Fitting an antibody Fv to a NIPSNAP family protein

The chemical problem at this site was to cover small, mostly nonpolar side chains on a largely helical surface while also satisfying the charged groups beside them. The target was a NIPSNAP family containing protein from a Chloroflexota bacterium. All structures and changes in binding described here were computed, not measured.

Target sequence: MTATELRDYLIAEGALEQFVEEWRRGVVPLRRAHGYRIDAAWTIPEERRFVWLLSLDVEPAAWEARNDAYYADPVRESLDPDPARLIESQRRALVRPVDF

Starting Fv: VH: DVQLQESGPSLVKPSQTLSLTCSVTGDSVTRKHWSWIRKFPGNRLEYMGYVTKRGSTHYNPSLKSRISITRDTSKNQYYLDLNSVTTEDTATYYCANLNGEYWGQGTLVTVSA VL: DIVLTQSPATLSVTPGNSVSLSCRASQSISAFLHWYQQKSHESPRLLIKYAEYLESGIPSRFSGSGSGTDFTLSINSVETEDFGMYFCQQNKEFPWTFGGGTKLEIK

Folding the sequences together gives this model.
């Protein structure tokens, strides 16, 4: 059983490349250490957006509990710089695969 | 650039309190989690505890009744107090950020009568 | 407490050769394993975080691998500046703990 979440961030003006570097250095290793796969990540520079897919081998019902556990890890709050400060707004949604 | 520097006595008598200061420059003490780590003779390292950027403290259970970590945000410093020391507390004491990216130079504290 | 066992205790090597240092955890720590170098009279220096991620400013001849209980630090083509102590450290469960260290010395 695999759950996948799409995350779509609007990034502060002029900060997209900075966000990507901070995300790569801090968020990627920590998410992976917590058992996540990072399936894909993209930028849409003309819209200042960063879009990525994040997965766990869990039932969808367990997703929020695992996400809460990630943010309860004191290491997450200790990220410095913390790329989350560069996010103006965000949307997240569990997604389902479509066969083709 | 973050820099850390330990200060305090190099000699403490048994049963006294060992008190050390870590001076932080290049960042605010309220922006990171801060740790105390010590290295015993024989190269054994011990993670003593840390204080979060929000001020909560977490102590190694082996030290819990003896250790206190506090901060002074106006001086941009954080502190270690270790009560009731014995010769077994002789070690080099380091301040560091929680993730180990920045360390002080270390200070040797000898506990001896 | 999670015990980290490092082996060998001492590793003698001629500069230019490659070496691997082992760290084994008493229970699974996922990838919550970090590597430090400490030279004489210096503070520890973070080399590798989360088993495999090289810290900024660390030469690419250093690499790390492993997950669960068995971890390896590799140094490809050892240089004279690499001699010193190496420690692994876990932060999966508090209290966070260090391994006993491996001394890397000139052969």
């Amino acid at each position: 059983m695999t759950a996948t979440e799409l995350r779509d961030y609007l990034i502060a003006e002029g900060a997209l490349e900075q966000f990507v570097e901070e995300w790569r250095r801090g968020v990627v290793p920590l998410r992976r250490a917590h058992g996540y796969r990072i399936d894909a990540a993209w930028t849409i520079p003309e819209e200042r957006r960063f879009v990525w897919l994040l997965s766990l081998d869990v039932e969808p019902a367990a997703w929020e509990a695992r996400n809460d556990a990630y943010y309860a890890d004191p290491v997450r709050e200790s990220l410095d710089p913390d790329p989350a400060r560069l996010i103006e707004s965000q949307r997240r949604a569990l997604v389902r695969p479509v066969d083709f | 650039d973050v820099q850390l520097q330990e200060s305090g006595p190099s000699l403490v008598k048994p049963s006294q309190t060992l008190s050390l200061t870590c001076s932080v420059t290049g960042d605010s003490v309220t922006r990171k989690h801060w740790s105390w780590i010590r290295k015993f003779p024989g190269n054994r390292l011990e993670y003593m505890g840390y204080v979060t950027k929000r001020g909560s403290t977490h102590y190694n259970p082996s030290l819990k009744s003896r250790i206190s970590i506090t901060r002074d945000t106006s001086k941009n410093q954080y502190y270690l107090d270790l009560n009731s020391v014995t010769t077994e507390d002789t070690a080099t004491y380091y301040c560091a950020n929680l993730n180990g990216e920045y360390w002080g130079q270390g200070t040797l504290v000898t506990v001896s009568a | 407490d999670i015990v980290l066992t490092q082996s060998p205790a001492t590793l003698s090597v001629t500069p230019g050769n490659s070496v691997s240092l082992s760290c084994r955890a008493s229970q699974s720590i996922s990838a919550f394993l970090h590597w430090y170098q400490q030279k004489s009279h210096e503070s520890p220096r973070l080399l590798i975080k989360y088993a495999e991620y090289l810290e900024s400013g660390i030469p690419s001849r250093f690499s790390g691998s492993g997950s669960g209980t068995d971890f390896t630090l590799s140094i490809n083509s050892v240089e004279t500046e690499d001699f010193g102590m190496y420690f692994c450290q876990q932060n999966k469960e508090f209290p966070w703990t260090f391994g006993g260290g491996t001394k890397l010395e000139i052969k």

HC and LC mark the binder's heavy and light chains, each numbered sequentially. In the starting model, the HC loops faced target Pro74 through Asp80, with salt bridges from HC Lys32 to target Asp80 and from HC Arg54 to target Glu77. The LC loops covered target Pro29 through His34, mainly with aromatic rings. This Fv was the first working design, meaning the best so far, on which the next trial was built.

Trial 1. HC R54S and HC N99G replaced the arginine paired with target Glu77 and an asparagine hydrogen-bonded to target Ser78. Under these replacements, predicted affinity moved downward. The variant could not be placed reliably on the target. Losing those polar interactions was a plausible cause, but the two effects could not be separated.

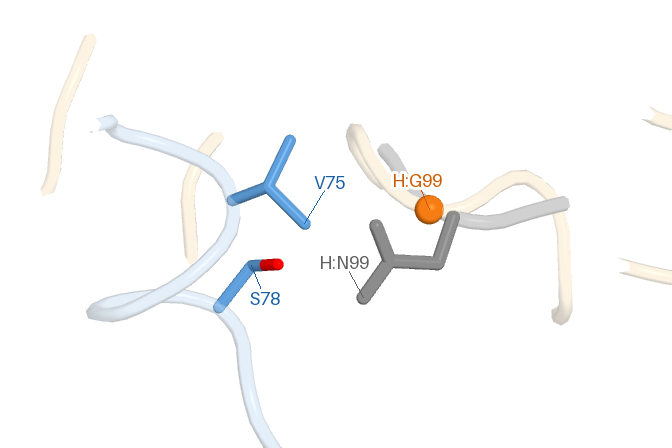
HC N99G, with the old side chain in gray, the new residue in orange, and target Val75 and Ser78 in blue. Only one of the repeated predictions is pictured each time, with dashes for its possible hydrogen bonds; only those that persist from model to model count as bonds in the text.

Trial 2. HC N99P changed only the asparagine bonded to target Ser78. It was a predicted loss for binding. Proline merely grazed that serine, and HC Arg54 fitted less closely against target Glu77. Proline cannot donate a hydrogen bond, and its ring may also have constrained the loop unfavorably.

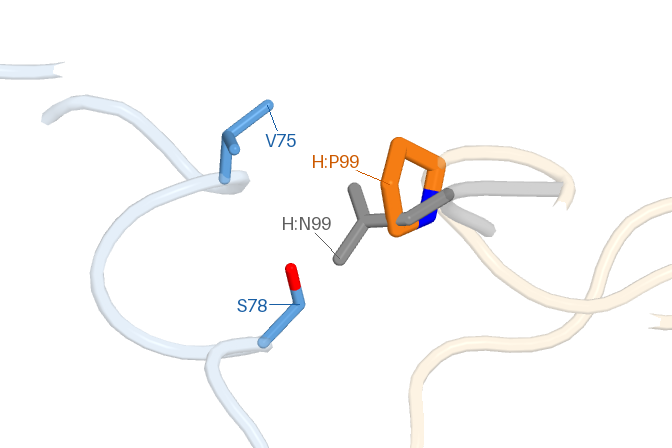
HC N99P beside target Val75 and Ser78.

Trial 3. HC Y50F and LC S56A each removed a hydroxyl, from a tyrosine that brushed target Pro74 and a serine with no lasting target contact. The variant was predicted to be far looser than the working design. No dependable complex emerged. The tyrosine was the likelier culprit given its location, though neither replacement was tested alone.

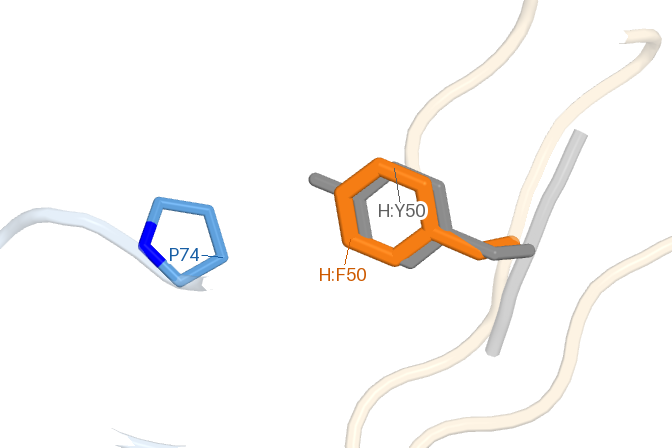
HC Y50F beside target Pro74.

Trial 4. HC R31K and HC L98N altered an arginine at the edge of target Asp80 and a leucine in light contact with target Val75 and Ser78. Under this pair, computed affinity dropped steeply. The binding geometry was uncertain, so a penalty for putting a polar amide near the valine remained only a possibility.

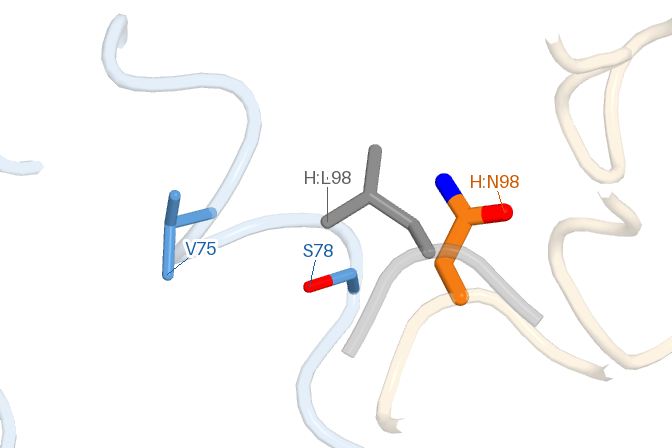
HC L98N near target Val75 and Ser78.

Trial 5. HC D27K reversed a negative charge near target Asp80, while HC K53R replaced a lysine that lay against target Glu77 and bonded to its backbone. Together they were a large predicted loss for binding. There was no trustworthy arrangement to inspect. The charge reversal looked helpful on paper, but the bulkier arginine tip may have fitted poorly against the backbone.

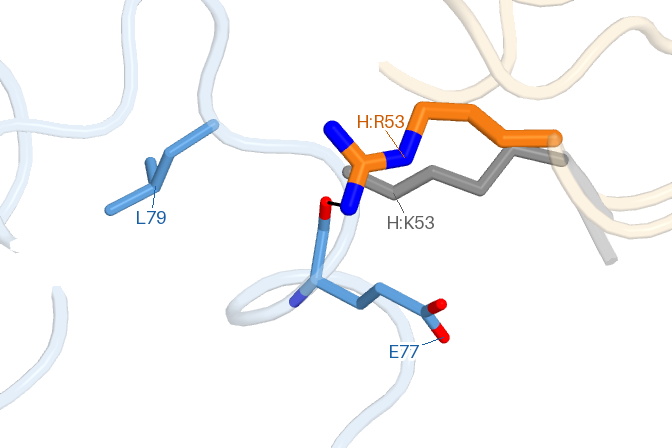
HC K53R with target Glu77 and Leu79.

Trial 6. LC E93S removed a charge from the third LC loop, where the glutamate had no persistent contact with the target. The variant was predicted to be on par with the working design and was not kept. Serine made no lasting contact either, which probably explained the indifference.

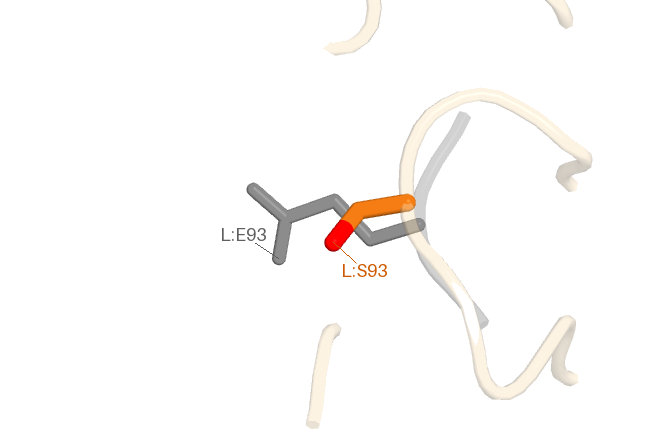
LC E93S, with no target residue close enough to be drawn.

Trial 7. HC H33F replaced a histidine that rested on target Pro74, Glu77 and Ser78 and hydrogen-bonded to the proline's backbone. Under H33F, predicted affinity moved upward, and this became the working design. Phenylalanine covered the same residues without the hydrogen bond. HC Lys53 gained a bond to the backbone of target Leu79, although it and HC Arg54 lay less snugly on target Glu77. Nonpolar coverage apparently mattered more here than the histidine's bond.

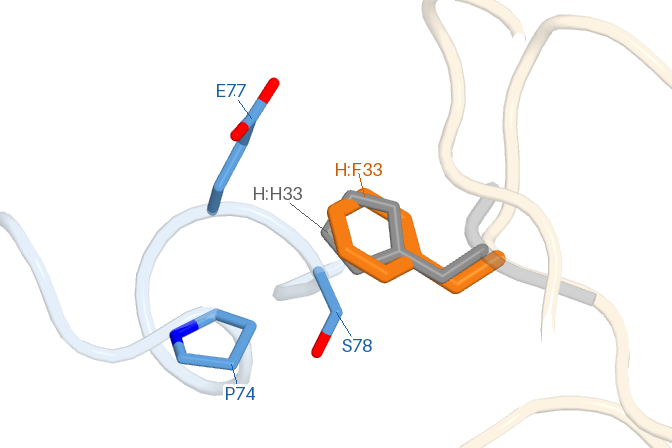
HC H33F against target Pro74, Glu77 and Ser78.

Trial 8. LC W96Y put a smaller aromatic in place of a tryptophan that skimmed target Pro74. It was a predicted gain for binding and was carried forward. Tyrosine lightly touched both target Pro74 and Val75. It may have fitted the space better, but such faint contacts did not really explain the gain.

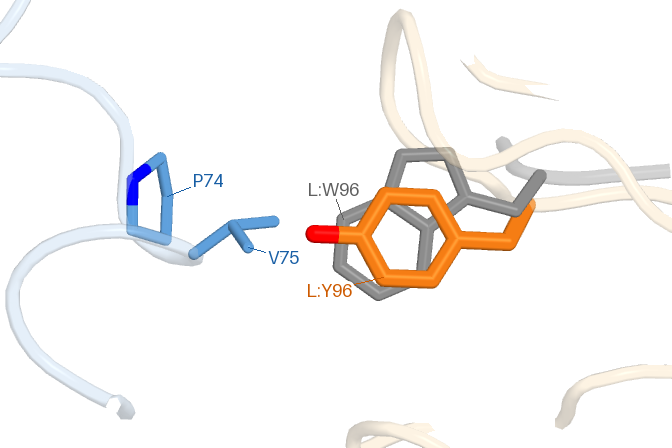
LC W96Y near target Pro74 and Val75.

Trial 9. HC R54S removed the arginine bridging to target Glu77, and LC Y96W restored tryptophan where tyrosine had grazed target Pro74 and Val75. The modelled binder was likely looser than the working design. Serine made no stable contact, and tryptophan brushed only the proline. HC Lys53 also lost contact with target Ser78, and LC Ser30 its bond to the backbone of target Ala33. The reversion alone might have accounted for the loss, leaving the salt bridge's value unsettled.

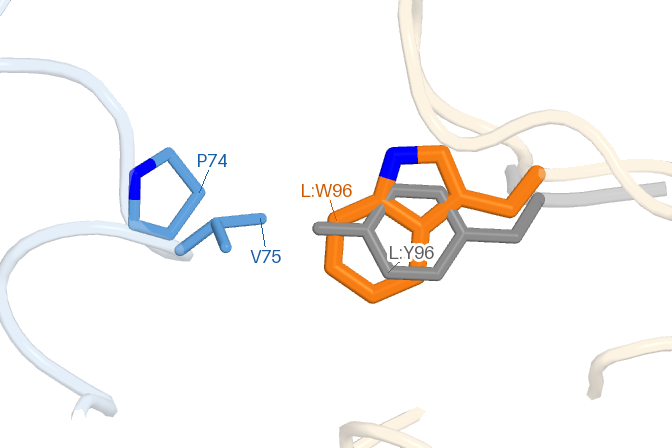
LC Y96W near target Pro74 and Val75.

Trial 10. HC D27K again reversed the charge near target Asp80, now with HC F33V shrinking the ring over target Pro74, Glu77 and Ser78. Under this pair, predicted affinity hardly moved, and neither was kept. HC Lys27 found no steady partner. Valine retained the glutamate and serine contacts, HC Tyr50 took over the proline, and HC Lys53 shifted toward target Glu77. A smaller nonpolar residue thus seemed tolerable, unless relief of charge repulsion masked its cost.

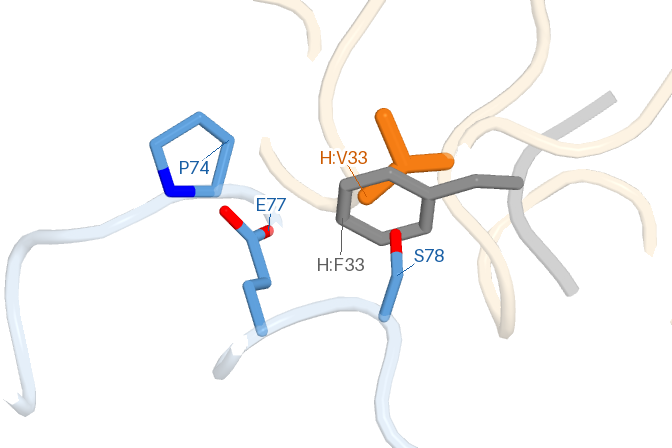
HC F33V with target Pro74, Glu77 and Ser78.

Trial 11. HC R31N and LC F32N replaced the arginine bordering target Asp80 and a phenylalanine lying across target Leu30, Ala33 and His34. The combination was a large computed loss for binding. HC Asn31 had no steady contact, LC Asn32 only just reached the alanine, and HC Lys53 lost its hold on target Ser78 and Leu79. Losing the ring's broad coverage seemed the likeliest cause, though it was not isolated.

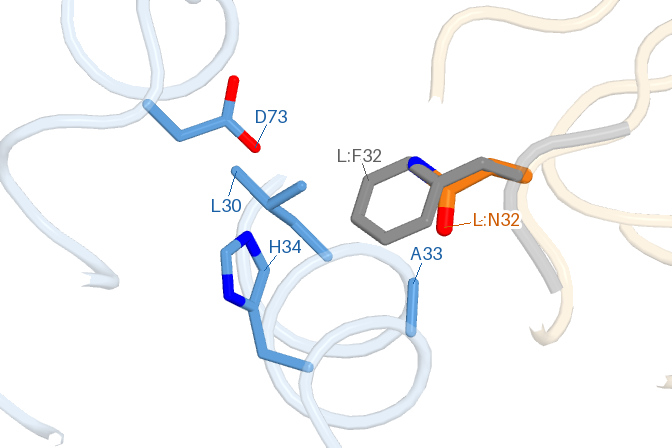
LC F32N with target Leu30, Ala33, His34 and Asp73.

Trial 12. HC F33H put histidine back where phenylalanine covered target Pro74, Glu77 and Ser78. The variant was predicted to bind far more loosely than the working design. Histidine regained its bond to the proline's backbone but no longer nestled against that residue, and HC Lys53 traded target Ser78 and Leu79 for Glu77. Again, the hydrogen bond apparently did not repay the cost of burying a polar ring.

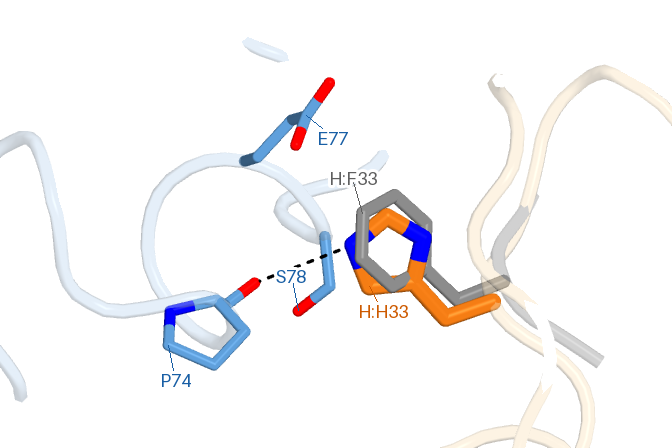
HC F33H against target Pro74, Glu77 and Ser78.

Trial 13. HC Y50T shortened the tyrosine that brushed target Pro74. Under Y50T, expected affinity moved downward. Threonine made no lasting target contact. Since the phenylalanine variant had also fared poorly, this position may have needed both the ring and the hydroxyl at its tip, perhaps to support neighboring side chains.

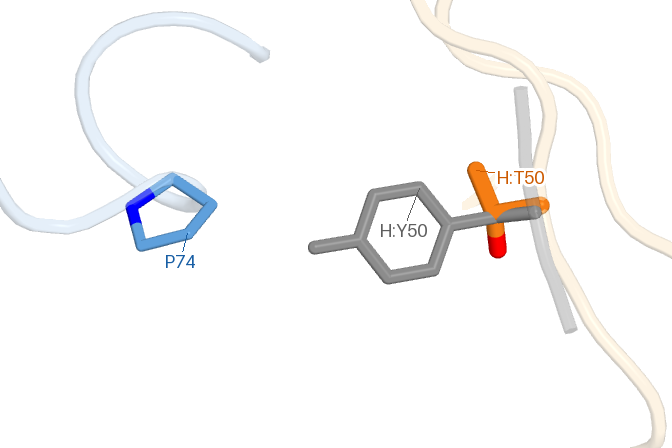
HC Y50T beside target Pro74.

Trial 14. HC R31K kept a positive charge at the edge of target Asp80, while HC N99T replaced the asparagine bonded to target Ser78. The pair was a predicted gain for binding, and both entered the working design. Lysine remained peripheral, threonine settled against target Val75, and LC Ser30 lost its bond to the backbone of target Ala33. Threonine's methyl group plausibly suited the valine, but the credit belonged to the pair.

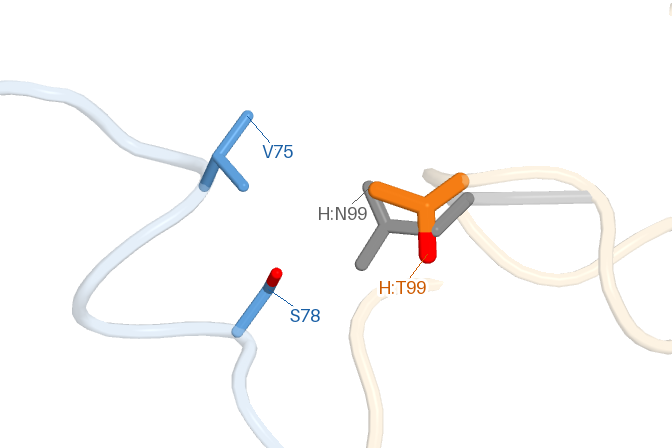
HC N99T beside target Val75 and Ser78.

Trial 15. LC F32H substituted a polar ring for the phenylalanine spanning target Leu30, Ala33 and His34. The modelled binder was likely on par with the working design, so phenylalanine stayed. Histidine gave up the leucine but kept the other contacts and bonded to the alanine's backbone, while HC Leu98 reached target Pro74. The new interactions may have offset the reduced nonpolar coverage.

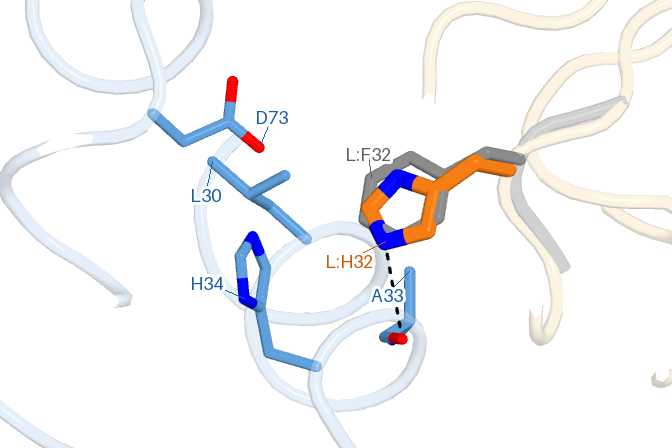
LC F32H with target Leu30, Ala33, His34 and Asp73.

Trial 16. LC F32I exchanged that same ring over target Leu30, Ala33 and His34 for a branched aliphatic side chain. Under F32I, predicted affinity fell. Isoleucine met target Pro29, Leu30 and Ala33 but missed His34. Some contacts appeared elsewhere, while HC contacts with target Ser78 and Asp80 thinned. Hydrophobicity alone seemed insufficient: both flat rings had reached target His34, whereas isoleucine and asparagine had not.

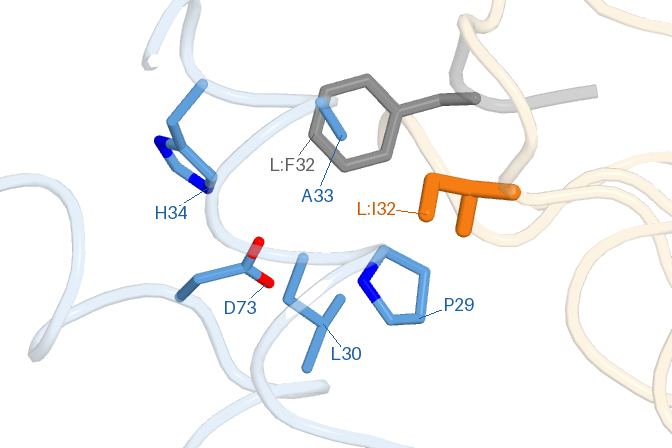
LC F32I with target Pro29, Leu30, Ala33, His34 and Asp73.

Trial 17. HC L98G removed a side chain that by now sat against target Val75. It was a large predicted loss for binding. No reliable bound structure was obtained. Glycine probably left a nonpolar gap and made the loop more flexible, a reading consistent with the poor showing of the earlier variant carrying asparagine here.

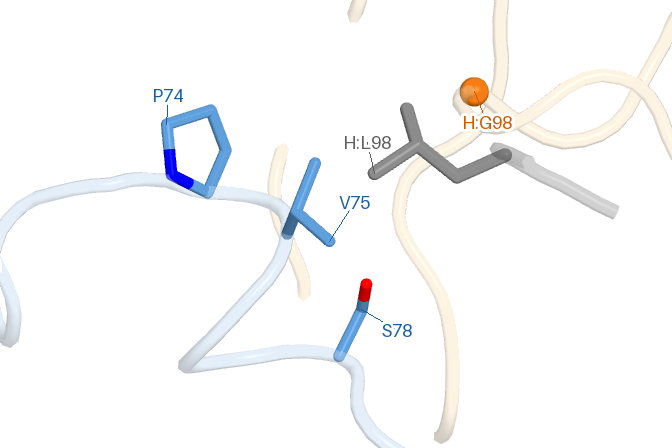
HC L98G near target Pro74, Val75 and Ser78.

The best design overall came from trial 14 and carried HC R31K, H33F and N99T with LC W96Y. It was predicted to bind far better than the start, with a confidently modelled interface.

Final Fv: VH: DVQLQESGPSLVKPSQTLSLTCSVTGDSVTKKFWSWIRKFPGNRLEYMGYVTKRGSTHYNPSLKSRISITRDTSKNQYYLDLNSVTTEDTATYYCANLTGEYWGQGTLVTVSA VL: DIVLTQSPATLSVTPGNSVSLSCRASQSISAFLHWYQQKSHESPRLLIKYAEYLESGIPSRFSGSGSGTDFTLSINSVETEDFGMYFCQQNKEFPYTFGGGTKLEIK

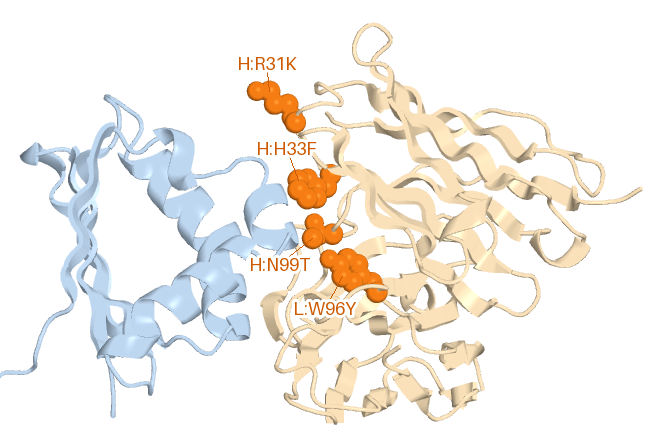
The whole final complex, with the target in pale blue, the binder in pale orange, and side chains that differ from the start as orange spheres.

Around target Pro74 and Val75, the predictions favored largely nonpolar coverage from HC Phe33, Tyr50 and Leu98, with LC Tyr96 alongside. HC Thr99 joined this patch, though it was only tested together with HC Lys31. The acidic edge was met by HC Lys32 at target Asp80 and HC Arg54 at target Glu77, while HC Lys53 bonded to the backbone of target Glu77 and Leu79. The individual worth of those positive residues was never isolated.

Across target Pro29 to His34, the predictions favored a flat ring at LC position 32, either phenylalanine or histidine, accompanied by the unvaried LC Ala31, Tyr50 and Tyr53. They argued against histidine at HC 33, threonine at HC 50, glycine at HC 98, proline at HC 99, tryptophan at LC 96, and giving up the ring at LC 32.